Engineer: The target is the polymerase nucleotidyl transferase domain-containing protein from Thermoproteaceae, and the binder is a nanobody. Numbering runs straight along each chain.

Target: MVNYDYLIEDARRRQDVFRNLDRYLRIIKEVVKSIDPNAEVYLFGSVAENRYALSSDIDVLVITNVDPGIILERLWKAGIEPPFEIHVRTPDKLTYYERFSKLIKV

Starting nanobody: EVQLVESGGGLVQPGGSLRLSCAASDYNVIFYNMGWYRQAPGKGREFVAAIVNFFTLEYADSVKGRFTISRDNSKNTVYLQMNSLRAEDTAVYYCAARSLGSDDYDYWGQGTQVTVSS

This is the structural model for those sequences.
């Protein structure tokens, strides 16, 4: 019974996120920009490559000089949780992502 | 395959308004860069407006302040609200889509005629 309820709640949460991805990405951008107006936010991974499923993670790249812990805590408090995977990197790492991933700027 | 169906075109007087709709089938419009293009007689197809990367709005300079693009996720439909219409807005209007993760695919509707006649 408990495992069944967990699976239902997880599926509902994922469905809500994927149906409203534009709203969640806007929240991410707004929170990040409120901390660092020069930060950049990108989507990458399976969603960016149009090979996603409801079970997919949503990989987000935040480019900023601000400490990752500050970014991650503020996003968590704003309701950003799985399936989001937040990767916080400094600007000098952007070239690596551009070379090896398709990036969609949010 | 994404199929796009435009509607809402028609004949309108200068200064009037029309709302174009683009209904998509088979795929969720949130996962596409959705746009409107137009083609006047004897001219090439030109950009009008787009929603790119989920929520970023882009407009051609000639329509800024008069046209508004929007999306209703629950109806899987993109709209173009056209206000203060002018004779030069006369054209066939096309809805277009390209998936976020793809460089290779553009999907186009069959178009809807907008005629602004004084």

Analyst: Structures and outcomes here are all computed, not measured: each reported effect rests on how a structure prediction model scores the interface.

Engineer: Start with CDR2, where the replacement is N53W. Rate it as positive, negative, or null for affinity.

Analyst: Negative, most likely, so the starting design remains the current lead. N53 packs on the target's I104 and K105, and its side chain hydrogen-bonds to the backbone of K105. The model finds no reliable placement for W53. A likely reason is that a bulky, mostly nonpolar ring is a poor substitute for a small amide there.

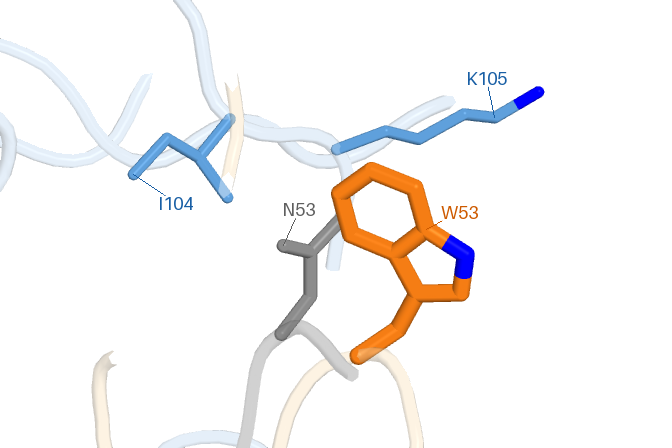
Close-up of N53W, with the old side chain in gray, the new one in orange and the target's I104 and K105 in blue. Each close-up shows one of several predicted models, with close polar atoms joined by dashes; the text goes by what most predictions agree on, which may be fewer bonds.

Engineer: The next round combines N53G in CDR2 with S102G and D103G in CDR3. What is the expected binding outcome?

Analyst: Probably diminished binding, and the current lead stands. G53 has no side chain with which to replace N53's packing or its hydrogen bond, which may be part of the problem. S102 only grazes the target's K102, and D103 has no steady contact. None of the three new glycines is placed with confidence, and the round cannot divide the blame among them.

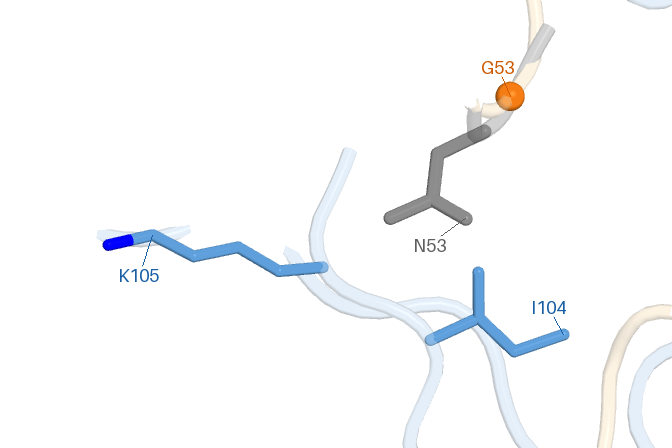
Close-up of N53G, laid onto the earlier design's pose, near the target's I104 and K105.

Engineer: Now N53K alone. Does it leave binding unchanged?

Analyst: No, predicted binding goes down, and the current lead is kept. The same N53 contacts with I104 and K105 are at stake, and the model gives K53 no dependable position. Lysine is longer than asparagine and positively charged, so repulsion from the target's own K105 is a plausible cause.

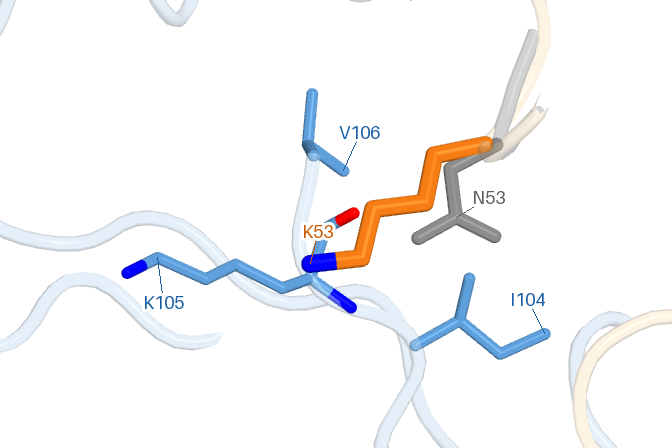
Close-up of N53K, laid onto the earlier design's pose, near the target's I104, K105 and V106.

Engineer: This round has N53T and F54H in CDR2 plus S102Q in CDR3. A gain or a loss for binding, in your view?

Analyst: Seemingly a loss, by prediction, and the current lead does not change. F54 packs on the target's L21, D22, L25 and L43, a largely greasy patch, and histidine is more polar than phenylalanine, which may suit it less. T53 and Q102 change too, and all three new residues lack a trustworthy pose, so no single one can be held responsible.

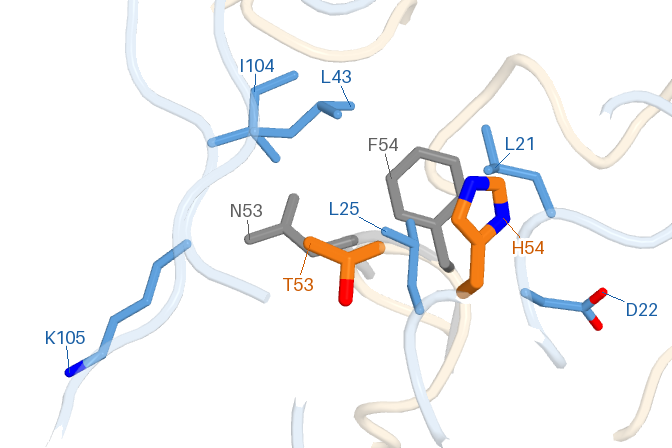
Close-up of F54H and N53T, laid onto the earlier design's pose, near the target's L21, D22, L25, L43, I104 and K105.

Engineer: Over to CDR3, with G101L alone. Worth it?

Analyst: Probably, yes. A gain in binding is predicted, and G101L becomes the current lead. G101 makes a backbone hydrogen bond to the target's K102, whereas L101 merely brushes that residue. Elsewhere, F54 picks up I104 and F55 gains a backbone hydrogen bond to R26, while N53 loses its hydrogen bond to K105 and its packing on I104, and F54 lets go of L21. With contacts both won and lost, they do not clearly explain the gain.

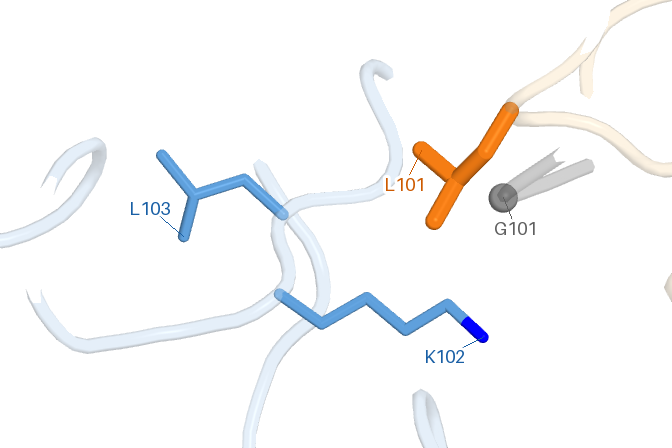
Close-up of G101L, with the old binder laid onto the new pose, near the target's K102 and L103.

Engineer: From that lead, take N28S and V29I in CDR1 together with L101G in CDR3. Is complex formation favoured or disfavoured?

Analyst: Disfavoured, and by a large predicted margin, so the current lead holds. L101G undoes the replacement that has just helped. N28 hydrogen-bonds to the target's Y52, and the shorter S28 may not reach as well. V29 has no steady contact to lose. The model is unsure of all three new residues, and their shares cannot be separated.

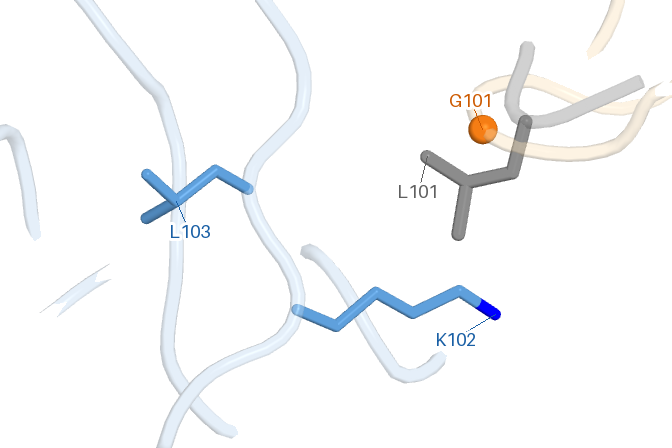
Close-up of L101G, laid onto the earlier design's pose, near the target's K102 and L103.

Engineer: Next come N53L and F55I in CDR2 with L101S in CDR3. Positive, negative, or null for affinity?

Analyst: Negative, most likely, and strongly so; the current lead stays. F55 packs on the target's L25, R26, K29 and V106, and its backbone hydrogen-bonds to R26. Isoleucine is smaller and has no ring, so it may cover less of that surface. In this lead N53 only skims K105, and L101 only skims K102. No new side chain is positioned convincingly, and the cause stays shared.

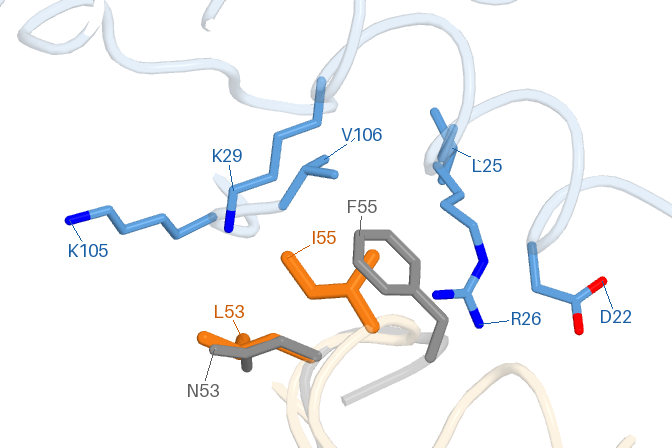
Close-up of F55I and N53L, laid onto the earlier design's pose, near the target's D22, L25, R26, K29, K105 and V106.

Engineer: And F54I with F55A in CDR2, plus L101I in CDR3? What is the expected binding outcome?

Analyst: Probably much diminished binding, leaving the current lead in place. F54 here packs on the target's D22, L25, L43, I104 and V106, next to F55's patch of L25, R26, K29 and V106. Both aromatic rings go at once, and the lost bulk is a reasonable suspect. L101I changes as well, however, and none of the three has a settled pose.

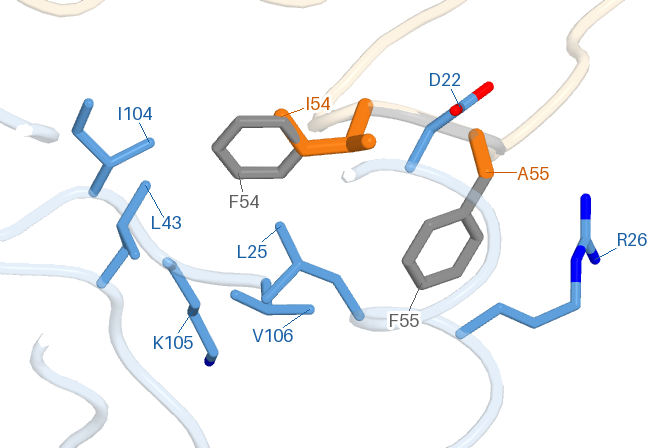
Close-up of F54I and F55A, laid onto the earlier design's pose, near the target's D22, L25, R26, L43, I104, K105 and V106.

Engineer: Then F55L by itself. Does it leave binding unchanged?

Analyst: No, predicted binding goes down, and the current lead keeps F55. The contacts at risk are the packing on L25, R26, K29 and V106 and the backbone hydrogen bond to R26. L55 cannot be placed with confidence. Leucine stays nonpolar but lacks the flat ring, which may matter beside the charged R26 and K29.

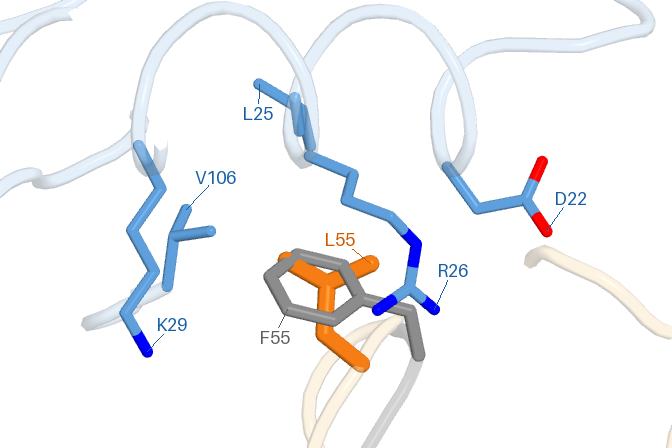
Close-up of F55L near the target's D22, L25, R26, K29 and V106.

Engineer: The same F55L now comes with I30L in CDR1 and D103E in CDR3. A gain or a loss?

Analyst: Seemingly a gain, and a large one by prediction; all three replacements join the current lead. I30 barely meets the target's F18, R19, L21 and D22, while L30 packs on L21 and D22. L55 now packs on D22, L25, R26 and V106, giving up K29 and the backbone hydrogen bond to R26. N53 regains I104 and its hydrogen bond to the K105 backbone, and F54 trades I104 for L21. E103, like D103, has no steady contact. F55L alone is predicted to hurt, so its effect appears to depend on its partners.

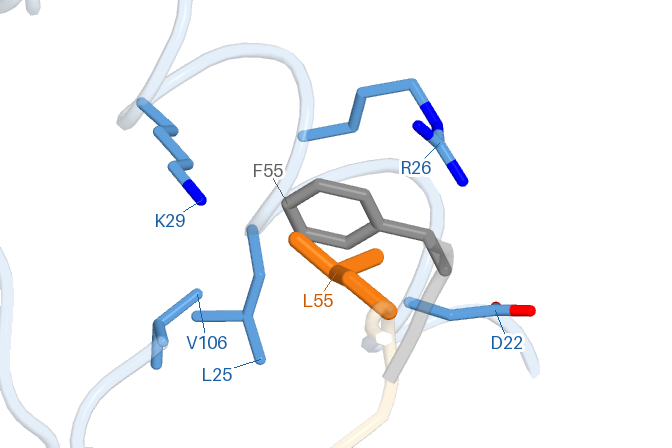
Close-up of F55L near the target's D22, L25, R26, K29 and V106.

Engineer: Building on that, Y27I and Y32Q in CDR1 and S102G in CDR3. Worth it?

Analyst: Probably, yes. A gain in binding is predicted, and the trio is carried forward in the current lead. The contacts do not explain it. Y27 and Y32 each just touch the target's N50; I27 loses that touch and Q32 keeps it. Neither S102 nor G102 has a steady contact.

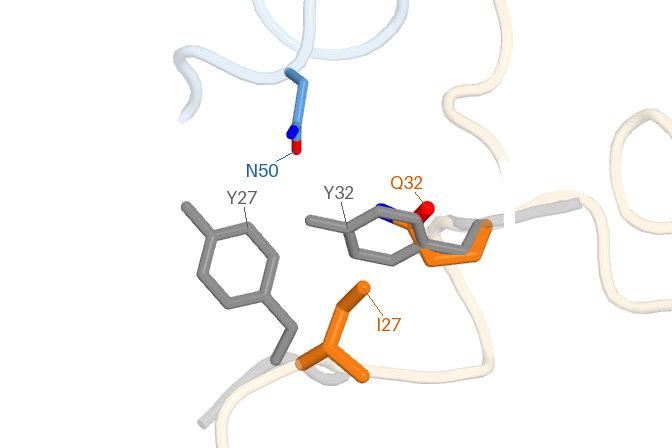
Close-up of Y32Q and Y27I near the target's N50.

Engineer: Now L30I alone in CDR1. Is complex formation favoured or disfavoured?

Analyst: Strongly disfavoured, by prediction, so L30 stays in the current lead. L30 packs on the target's D22, while I30 packs on R19 instead. The two side chains are equally greasy and equal in size, so the difference probably lies in shape: isoleucine branches closer to the backbone.

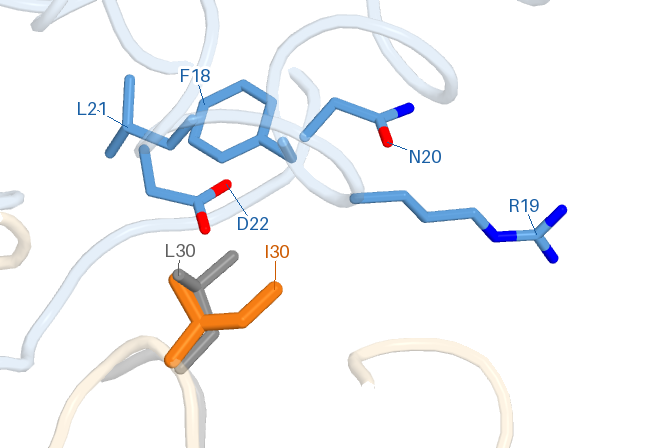
Close-up of L30I near the target's F18, R19, N20, L21 and D22.

Engineer: And L30A? Positive, negative, or null for affinity?

Analyst: Negative, most likely, and again by a wide margin; the current lead is untouched. A30 has no steady contact with the target, and the framework residue R71 stops packing on D22. Alanine is probably too short to fill the space that leucine occupies.

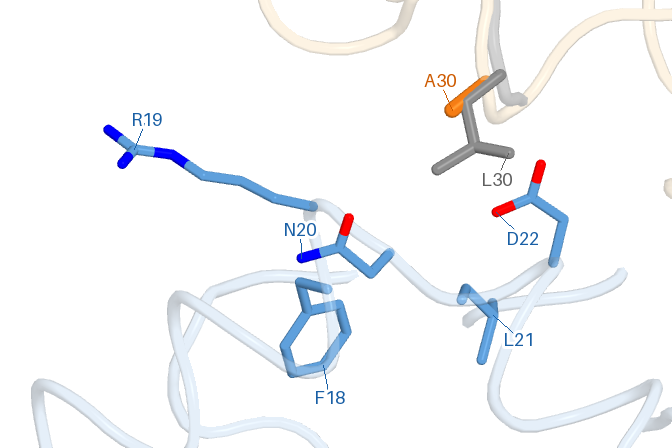
Close-up of L30A near the target's F18, R19, N20, L21 and D22.

Engineer: Three CDR1 replacements together: L30V, F31I and Q32Y. What is the expected binding outcome?

Analyst: Probably far weaker binding, with no change to the current lead. F31 packs on the target's L21, V47 and Y52, and isoleucine brings no aromatic ring to that spot. V30 is also smaller than L30, and Q32Y restores the starting tyrosine. The model commits to no position for any of them, so the loss belongs to the set.

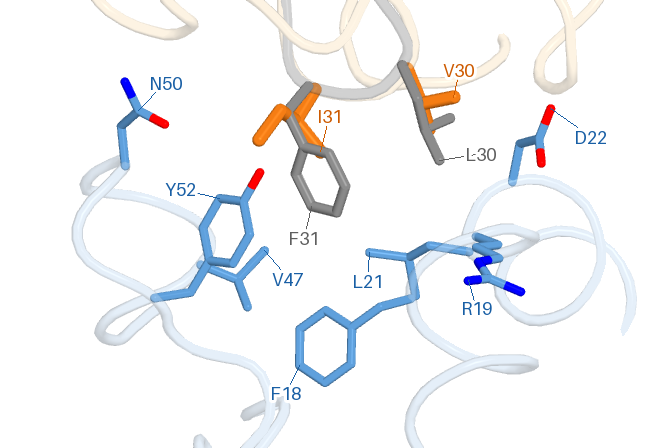
Close-up of F31I and L30V, laid onto the earlier design's pose, near the target's F18, R19, L21, D22, V47, N50 and Y52.

Engineer: One replacement in each loop this time: L30D, F54A and L100I. Does that leave binding unchanged?

Analyst: No, predicted binding drops sharply, and the current lead remains. D30 would put a negative charge near the target's D22, a likely source of repulsion. A54 gives up most of the bulk that packs on L21, L25 and L43. L100 packs on I104, and I100 is a milder change. All three poses are doubtful, and the effects are not separable.

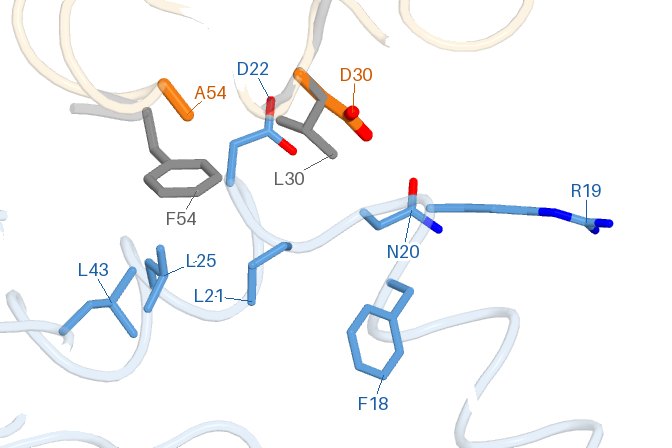
Close-up of L30D and F54A, laid onto the earlier design's pose, near the target's F18, R19, N20, L21, D22, L25 and L43.

Engineer: Consider F31L in CDR1 with N53W and F54L in CDR2. A gain or a loss?

Analyst: Seemingly a loss, and a heavy one by prediction; the current lead survives. Two aromatic rings become leucines, which may weaken the packing on L21, V47 and Y52 by F31 and on L21, L25 and L43 by F54. N53W, already unfavorable alone in the starting design, puts the K105 hydrogen bond at risk too. No new residue has a firm pose, and the round does not rank the three.

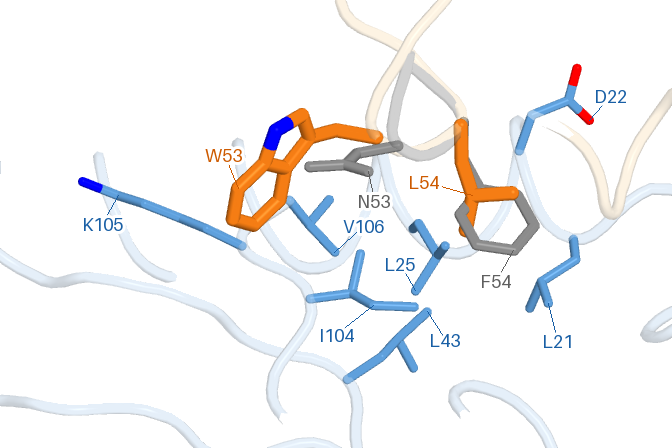
Close-up of F54L and N53W, laid onto the earlier design's pose, near the target's L21, D22, L25, L43, I104, K105 and V106.

Engineer: F31P on its own, then. Worth it?

Analyst: Probably not; binding is predicted to fall a long way, and the current lead retains F31. This single replacement isolates the position. Proline has no aromatic ring to pack on the target's L21, V47 and Y52, and it stiffens the backbone, so either could contribute. The model offers no confident placement for P31.

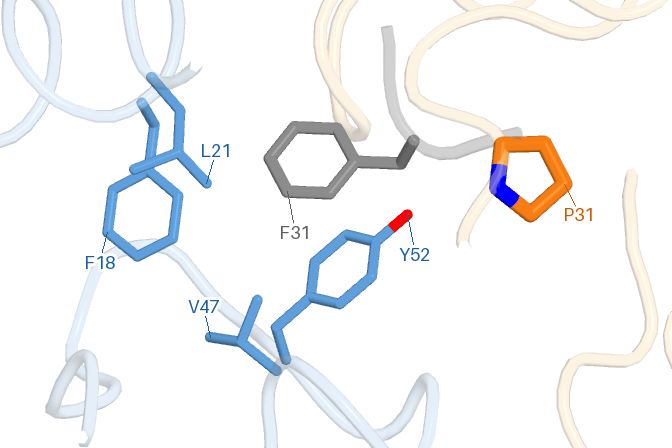
Close-up of F31P near the target's F18, L21, V47 and Y52.

Engineer: Next, N28H in CDR1 with N53L and F54L in CDR2. Is complex formation favoured or disfavoured?

Analyst: Disfavoured, and strongly, in the prediction; the current lead stands. L53 cannot make the side-chain hydrogen bond that N53 makes to the K105 backbone, a likely cost. F54L also removes a ring from the L21, L25 and L43 patch, while N28 only lightly touches Y52. The three poses are all uncertain, so the blame stays joint.

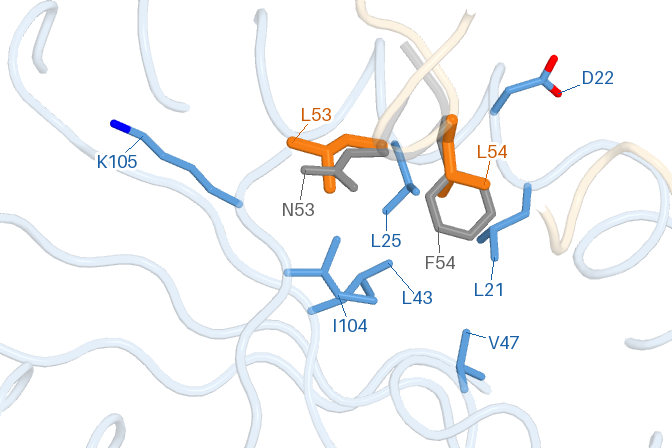
Close-up of F54L and N53L, laid onto the earlier design's pose, near the target's L21, D22, L25, L43, V47, I104 and K105.

Engineer: And N28D with L30R in CDR1, plus F54I in CDR2? Positive, negative, or null for affinity?

Analyst: Negative, most likely, by a large margin, and the current lead is unchanged. R30 carries a charge opposite to that of the target's D22, yet any attraction does not rescue the set. Swapping greasy L30 for a long charged chain and F54 for a ringless one may both cost packing. None of the new residues is placed reliably, and the round cannot isolate a culprit.

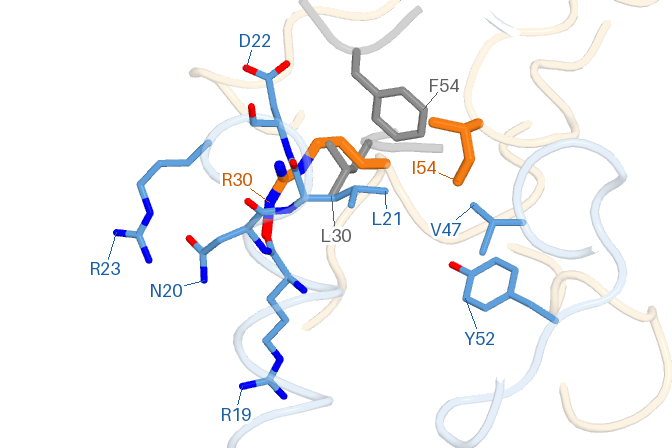
Close-up of L30R and F54I near the target's R19, N20, L21, D22, R23, V47 and Y52.

Engineer: Which design finishes best overall?

Analyst: The one from the round with Y27I, Y32Q and S102G, which also carries I30L, F55L, G101L and D103E. It is predicted to be far better than the starting design, with a confidently modelled interface. Whether it really binds is unknown.

Final nanobody: EVQLVESGGGLVQPGGSLRLSCAASDINVLFQNMGWYRQAPGKGREFVAAIVNFLTLEYADSVKGRFTISRDNSKNTVYLQMNSLRAEDTAVYYCAARSLLGEDYDYWGQGTQVTVSS

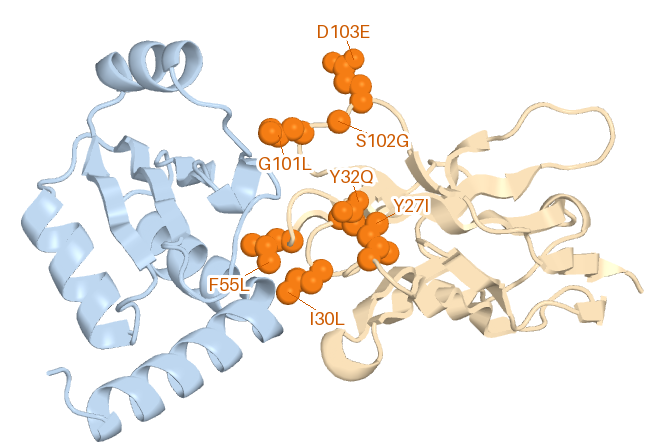
The whole final complex, with the target in pale blue, the binder in pale orange and the side chains that differ from the start as orange spheres.

Engineer: So what does this target want from a binder?

Analyst: The predictions favor a greasy surface from CDR1 and CDR2, edged with a few polar contacts. At position 30, they favor leucine over isoleucine or alanine, each tested alone; valine, aspartate and arginine also fail, but only in combinations. At 31, keep phenylalanine against the target's L21, V47 and Y52: proline fails alone, and isoleucine and leucine fail in company. At 54, phenylalanine suits L21, L25 and L43; every substitute tried there falls, though always alongside other changes.

Position 55 depends on context. Leucine is predicted to hurt alone but belongs to the best design once L30 and E103 are present. At 53, asparagine is the safest choice, since tryptophan and lysine each fail alone and glycine, threonine and leucine fail in sets. Its hydrogen bond to K105 is not the whole story, because G101L is predicted to help even while that bond is lost.

In CDR3, the predictions favor leucine at 101, where it packs on A48, E49, K102 and I104 in the final model. L100 covers I104, but its only replacement came in a failing set. In the framework, keep R71, which forms a salt bridge with D22, and N73, which hydrogen-bonds to D22 and to the backbone of R19; neither was varied. Avoid shrinking the greasy side chains, and be wary of adding charge at 30 or 53. The gain from Y27I, Y32Q and S102G is best kept as a set, since the contacts do not show which of them matters.